Q: The target is an acyl carrier protein from Actinomycetota: MATTTITRENVEARVVETIAELGPDPAAVTPDATFESLDVDSLDLVELTQVVEDEFGVAIPSEDAVKLKTVGDAIEYVVAHGS

The starting binder is a nanobody: QVQLVESGGGLVQAGGSLRLSCAASGSVSGILAAGWYRQAPGKQREVVATSLSEDISDYADSVKGRFTISRDNDKNTVDLQMNNLKPEDTADYYCRALILDTSGPWRSYWGQGTQVTVSS

Folding the sequences together gives this model.
Amino acid sequence: MATTTITRENVEARVVETIAELGPDPAAVTPDATFESLDVDSLDLVELTQVVEDEFGVAIPSEDAVKLKTVGDAIEYVVAHGS
Amino acid sequence: QVQLVESGGGLVQAGGSLRLSCAASGSVSGILAAGWYRQAPGKQREVVATSLSEDISDYADSVKGRFTISRDNDKNTVDLQMNNLKPEDTADYYCRALILDTSGPWRSYWGQGTQVTVSS
Repeated sequence: MATTTITRENVEARVVETIAELGPDPAAVTPDATFESLDVDSLDLVELTQVVEDEFGVAIPSEDAVKLKTVGDAIEYVVAHGS
Repeated sequence: QVQLVESGGGLVQAGGSLRLSCAASGSVSGILAAGWYRQAPGKQREVVATSLSEDISDYADSVKGRFTISRDNDKNTVDLQMNNLKPEDTADYYCRALILDTSGPWRSYWGQGTQVTVSS
């Protein structure tokens, strides 16, 4: 499947959308929000990494995923590791 | 198709032990991550234990030292050993896993749940 072009805007939109599907109020899903504050657990986070890999072709291994603390950290990871 | 089926729940006295098992069946190629969740009457569902990889497991503070999550990738099972059970552990327990279907991408699945009742 073709991957989506990596821009900060595209990555942010998809990450926010995916997190909102896990339960949090979409209005609360901002780049400075912590996963802890959103009740996003570690398995949710691993699921997010798979959505991101499928969409953008950027792998986030579980050992790196558990180090991400905020929504913005996830966005920056994808942007930094994308081509 | 993939299904998660929990078993091992039941009634047990405080201080006792139970082992919950979660079996993934169907067109399963692999389990990336898995966890056990619980929901007590009138409460929100909470995470109990997760196995994020072969080497990374995490536990809720209320169960650390008492519960152990383990998995068998050959049998596609994820077990929760629950020791020194307390009445506050009474809940419906649910298995969740991120599974690779033999014909598709990774997907998240939930089991139907198994009831654990711990009597005082």

How does it sit on the target?

A: Every structure and effect on binding here comes from a model's predictions, and none is measured. Numbering runs sequentially along each chain, without an antibody scheme.

The nanobody covers a mostly helical, acidic patch. In CDR3, R96 forms salt bridges with target D41, D44 and E47 and rests against L43, while binder L98 lies on target V46 and E47. W106, along with L32 of CDR1, meets target Q50. Framework Y37 hydrogen-bonds to target D41. In CDR2, T50 hydrogen-bonds to target S42, I56 touches target E63, and L52 covers target S42 and L43 while making a backbone hydrogen bond to S62.

Q: What happens with L32V/L52G?

A: The candidate ranks lower than the start. Both swaps shorten leucines that touch the target, which probably costs nonpolar contact, though the model cannot place this binder reliably.

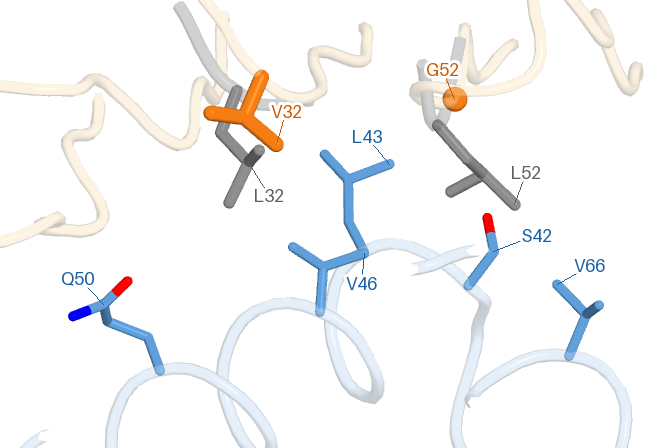
L32V/L52G near target S42, L43 and Q50, with old side chains gray, new ones orange and target residues blue. Throughout, dashed lines are the polar contacts of just the one model drawn; some don't hold up in repeat predictions, and the text doesn't count them.

Q: And L32W/L52A/R96I?

A: That is a large predicted loss, with no dependable pose. Isoleucine cannot replace the salt bridges of R96, but the bulkier 32 and smaller 52 may also contribute.

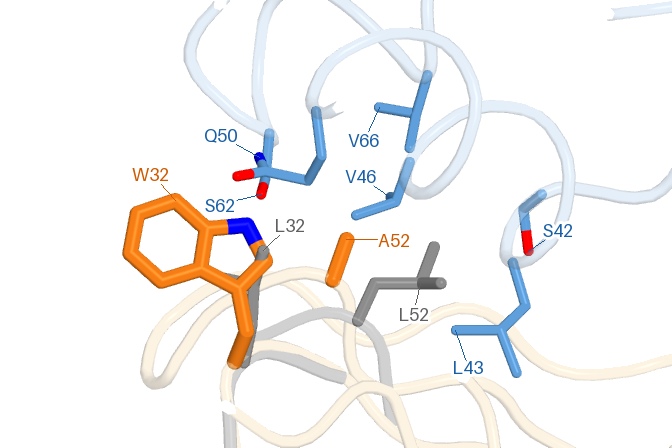
L32W/L52A near target S42, V46 and Q50.

Q: How about L32Y/A33R/S108R?

A: It is far less likely to bind, by the model, and its placement is uncertain. Binder A33 only grazes target L43 and V46, as S108 does target E47. Arginine may be too large here, even facing an acidic target.

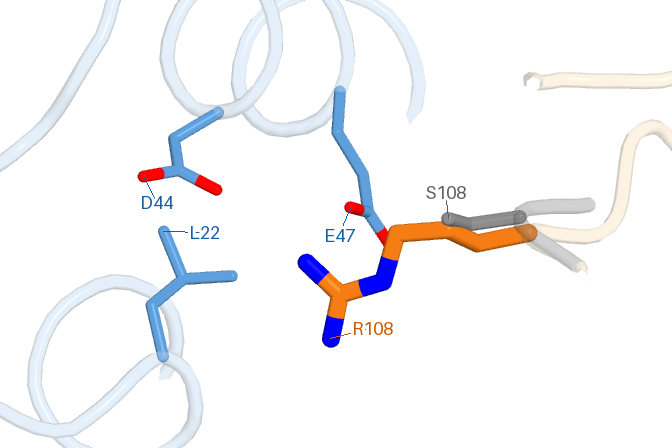
S108R laid onto the earlier design's pose, near target D44 and E47.

Q: What does L98K/S108G do to CDR3?

A: The candidate ranks far lower and has no trustworthy pose. Lysine brings a charge where leucine covers the nonpolar target V46, plausibly a poor trade, and glycine may loosen the loop.

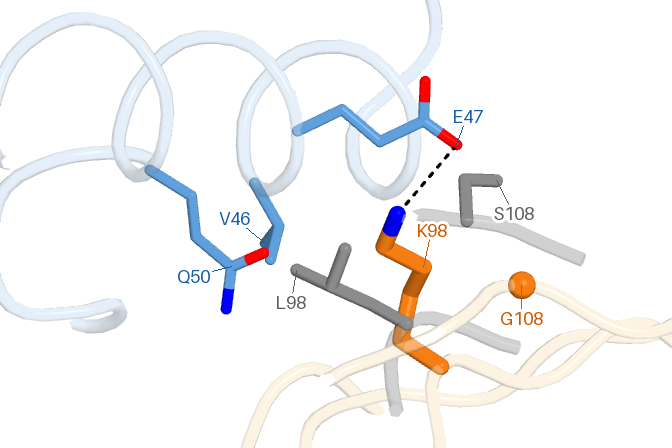
L98K/S108G beside target V46, E47 and Q50.

Q: And R96W/W106L, in the same loop?

A: Binding is predicted to be much weaker, and the new contacts are unresolved. Tryptophan cannot pair with the target's acids as R96 does, a likely cause, although the side chain facing target Q50 also shrinks.

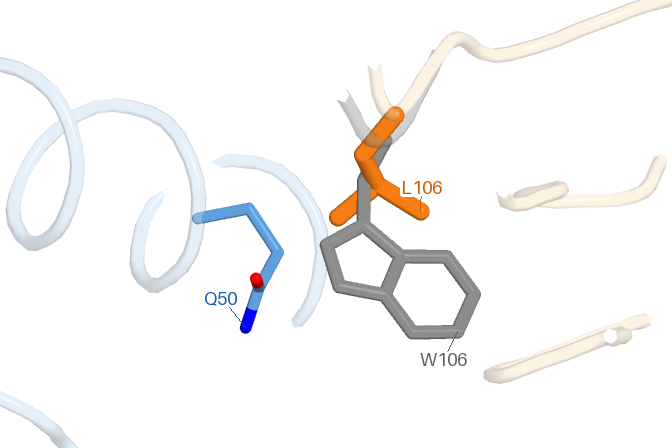
W106L overlaid on the earlier design's pose, beside target Q50.

Q: What about L32Y/R96I?

A: This is a predicted loss. Y32 reaches target V46 and adds a hydrogen bond to Q50, while I96 still touches target L43 but forms no salt bridges. The added contacts apparently cannot make up for the lost charge pairing.

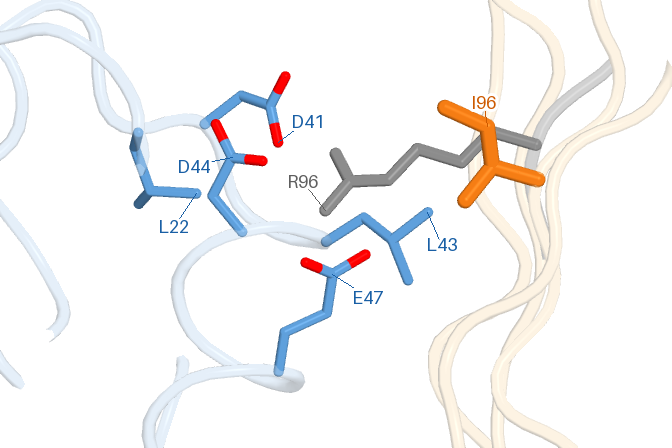
R96I among target D41, L43, D44 and E47.

Q: How does L32F/A33P/S108A fare?

A: It ranks lower, and the model leaves its position in doubt. A larger ring facing target Q50 and a rigid proline next door could distort CDR1, but no contacts confirm that.

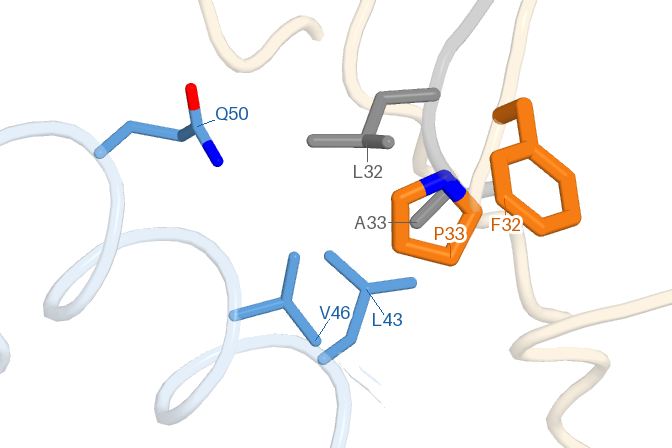
L32F/A33P near target L43, V46 and Q50.

Q: And A34P/G35L/D58G?

A: The predicted loss is large, with no clear binding arrangement. A34 and G35 of CDR1 brush target L43, while D58 of CDR2 has no lasting contact. Proline and a bulky leucine may disturb the nanobody's backbone or crowd the interface.

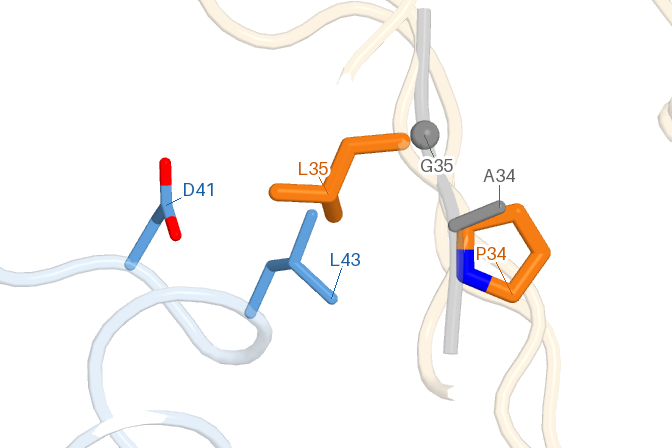
A34P/G35L placed on the earlier design's pose, near target D41 and L43.

Q: What comes of D55Y/D58L/L100R?

A: It is predicted to bind more tightly and becomes the working design. The contacts explain little: L58 just brushes target S42, and neither 55 in CDR2 nor 100 in CDR3 holds a steady contact before or after. Removing two aspartates and adding an arginine may suit the acidic surface, but no single swap can be credited.

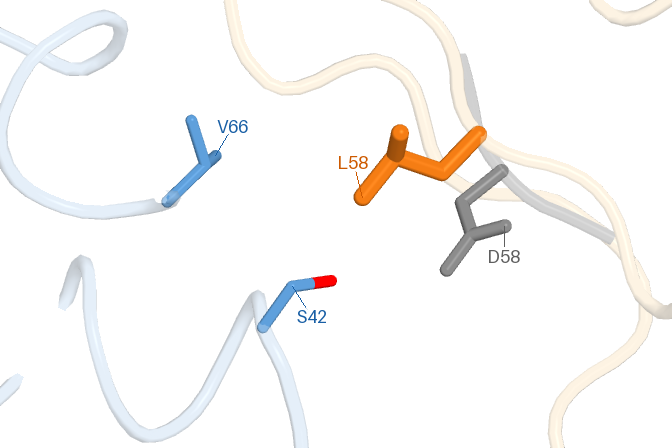
D58L near target S42 and V66.

Q: On that working design, what does L52Q/L98Y do?

A: It makes binding less likely, by the model. Q52 adds hydrogen bonds to target S42 and reaches V66, Y98 keeps the leucine's partners, and binder A33 settles against target V46. The extra contacts do not explain the drop; burying a polar glutamine may cost more than they return.

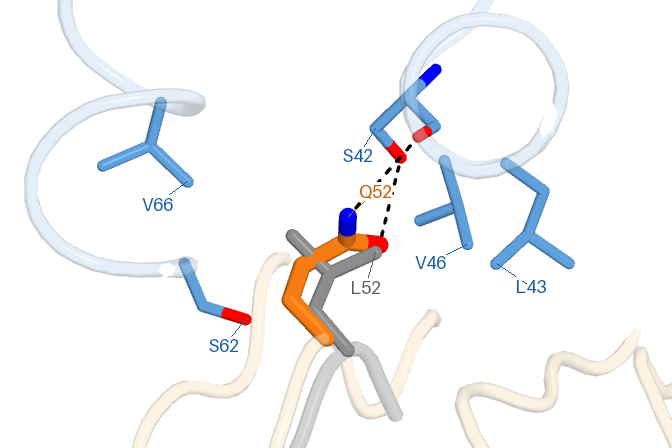
L52Q near target S42, S62 and V66.

Q: And P105R/W106L in CDR3?

A: The ranking is essentially unchanged, so the working design stays. L106 still touches target Q50 but loses the hydrogen bond W106 makes to it in this design, and R105 finds no steady partner. Elsewhere, target V46 trades binder L32 for L52, and binder Y37 leaves target L43.

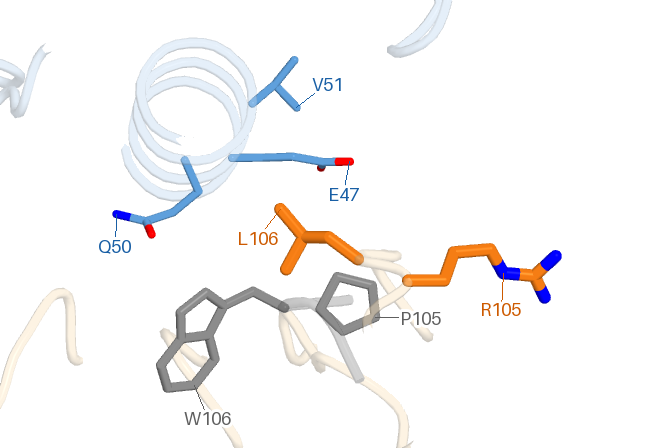
P105R/W106L near target E47, Q50 and V51.

Q: What about T50L/L52S in CDR2?

A: Predicted binding weakens. Binder L50 touches target D41 and L43 but gives up the hydrogen bond to S42, and S52 only skims the surface. Binder I56 also loses target S62 and E63, suggesting a looser CDR2 despite new contacts elsewhere.

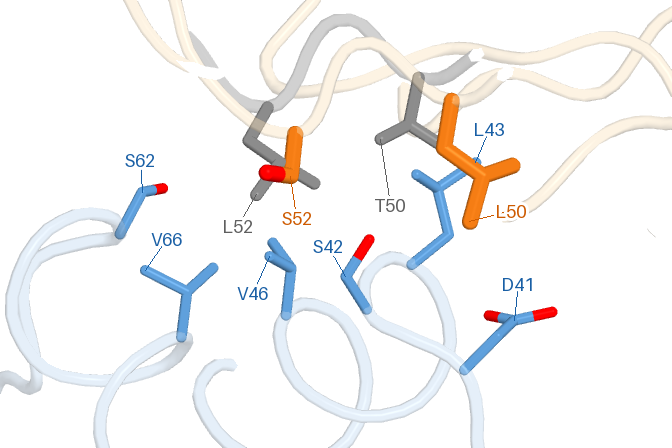
T50L/L52S near target D41, S42, L43 and S62.

Q: How does L32I/I56L compare?

A: It ranks higher, and both swaps join the working design. L56 keeps target S62 and E63 and adds V66, while I32 keeps target Q50 and releases V46. Binder A33 and L52 now cover target V46, and L52 regains target L43 as binder Y37 and T50 leave it. W106 loses its hydrogen bond to target Q50. Since both swaps only alter branching, a better shape match is the likely reason.

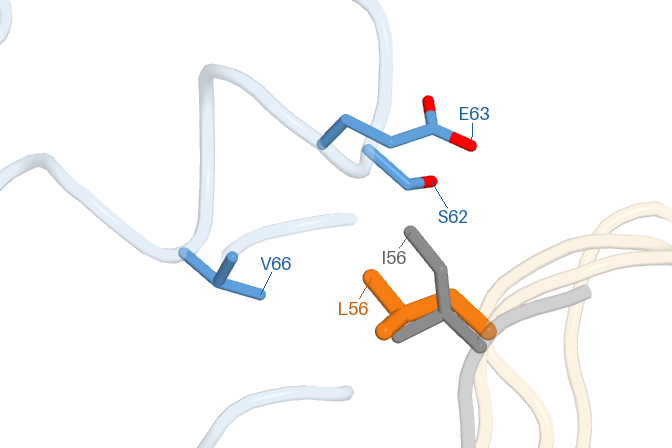
I56L beside target S62, E63 and V66.

Q: And A34M/L52N/W106S?

A: The model predicts a loss. In the working design, W106 lies across target E47, Q50 and V51 and hydrogen-bonds to D54; serine retains only Q50. N52 gains a hydrogen bond to target S42 but loses L43, which binder M34 hardly reaches. Reduced nonpolar coverage may be responsible.

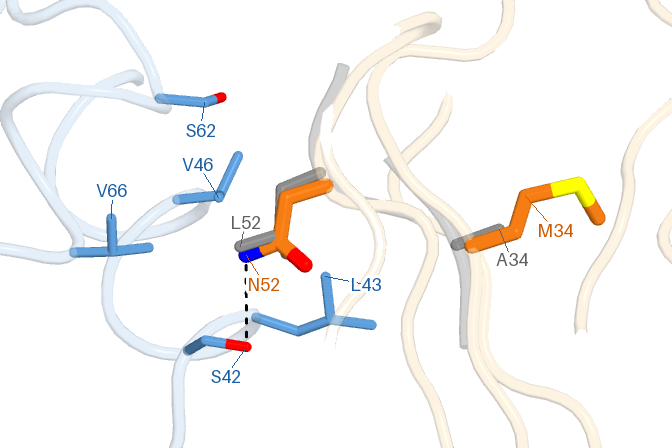
A34M/L52N near target S42, L43 and V46.

Q: What does I32T/L58Q give?

A: A candidate less likely to bind, by the model. Q58 gains a hydrogen bond to target S42, but T32 keeps only a glancing contact with target Q50. Both swaps add polarity, and the new bond may not repay the cost of shedding water.

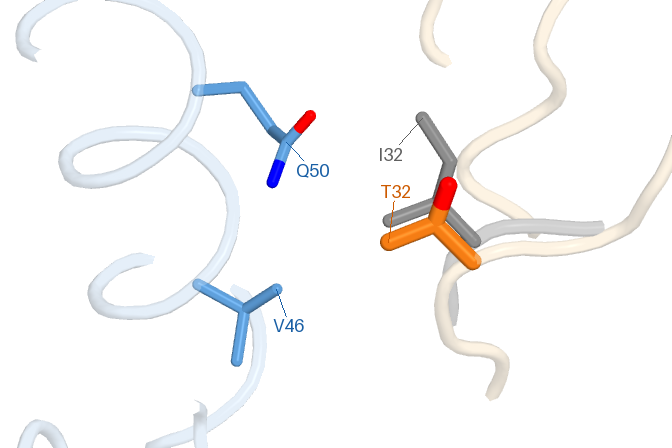
I32T beside target V46 and Q50.

Q: How about A33V/L98R/W106E?

A: It ranks far lower, with no reliable placement. Arginine would put a charge by target V46, and glutamate would face target E47 and D54, so charge burial and repulsion are both plausible.

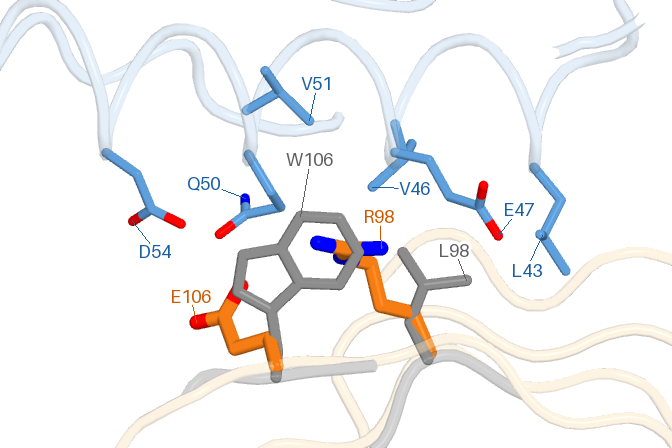
L98R/W106E near target V46, E47, Q50 and D54.

Q: And A33V/G35S/S108Q?

A: This one is predicted to bind more weakly. V33 adds contact with target L43, S35 still hardly touches it, and Q108 hydrogen-bonds to target E47. However, binder T50 loses its bond to target S42, and L52 shifts from target L43 and V46 toward V66. Extra bulk in CDR1 may displace CDR2.

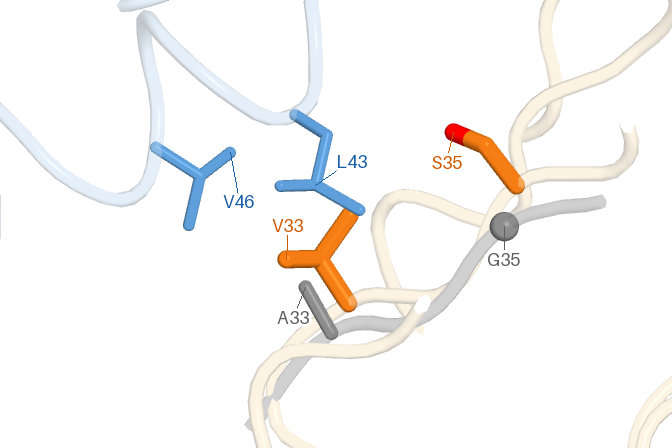
A33V/G35S beside target L43 and V46.

Q: What does P105R/W106L do now that I32 and L56 are present?

A: This time it is a predicted gain, and the working design takes both swaps. L106 keeps only target Q50, and R105 still has no steady partner, but binder R100 forms a salt bridge with target D54. Meanwhile R96 loses target E47, and L52 loses target L43. Removing the tryptophan may open D54 to the arginine. The same pair made no clear difference earlier, so its effect seems to depend on the surrounding sequence.

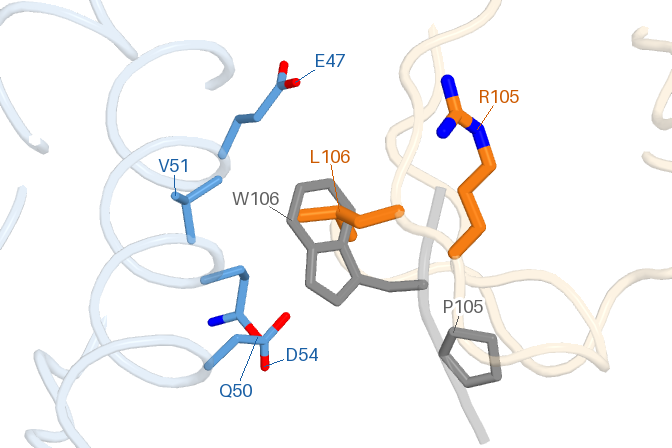
P105R/W106L near target E47, Q50, V51 and D54.

Q: And Y55H/L98N?

A: It ranks lower. Binder position 55 grazes target E63 either way. N98 hydrogen-bonds to the backbone of target L43 but gives up the leucine's contact with V46 and E47, which is the likelier cause.

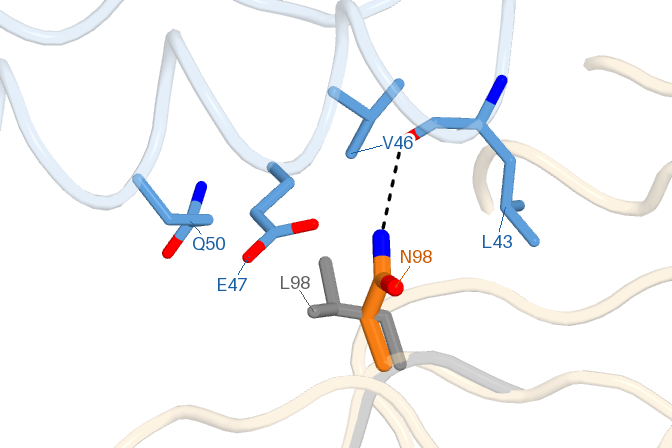
L98N near target L43, V46 and E47.

Q: Which design is best overall?

A: The one carrying L32I/D55Y/I56L/D58L/L100R/P105R/W106L, which ranks far higher than the start and has a confidently predicted interface.

Its sequence is: QVQLVESGGGLVQAGGSLRLSCAASGSVSGIIAAGWYRQAPGKQREVVATSLSEYLSLYADSVKGRFTISRDNDKNTVDLQMNNLKPEDTADYYCRALIRDTSGRLRSYWGQGTQVTVSS

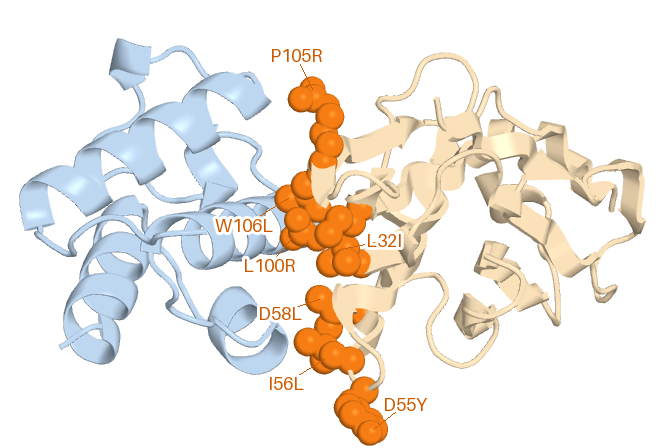
The final complex, with the target pale blue, the binder pale orange and side chains that differ from the start as orange spheres.

Q: So what does this target want from a binder?

A: The predictions favor aliphatic side chains over the target's nonpolar patch, with arginines placed to meet its acids. Binder L52, L98 and a small A33 cover target V46, L56 reaches target S62, E63 and V66, and I32 and L106 meet target Q50. R96 pairs with target D41 and D44, R100 pairs with target D54, and Y37 hydrogen-bonds to target D41. Fewer acidic residues in CDR2 may help too.

They disfavor candidates that remove R96, make 52 small or polar, put charged or polar groups at 98, or add bulk or proline at 33 to 35. Positive charge is no general remedy, and extra hydrogen bonds often accompany a lower rank. Because every candidate combines swaps, these preferences are inferred from recurring patterns.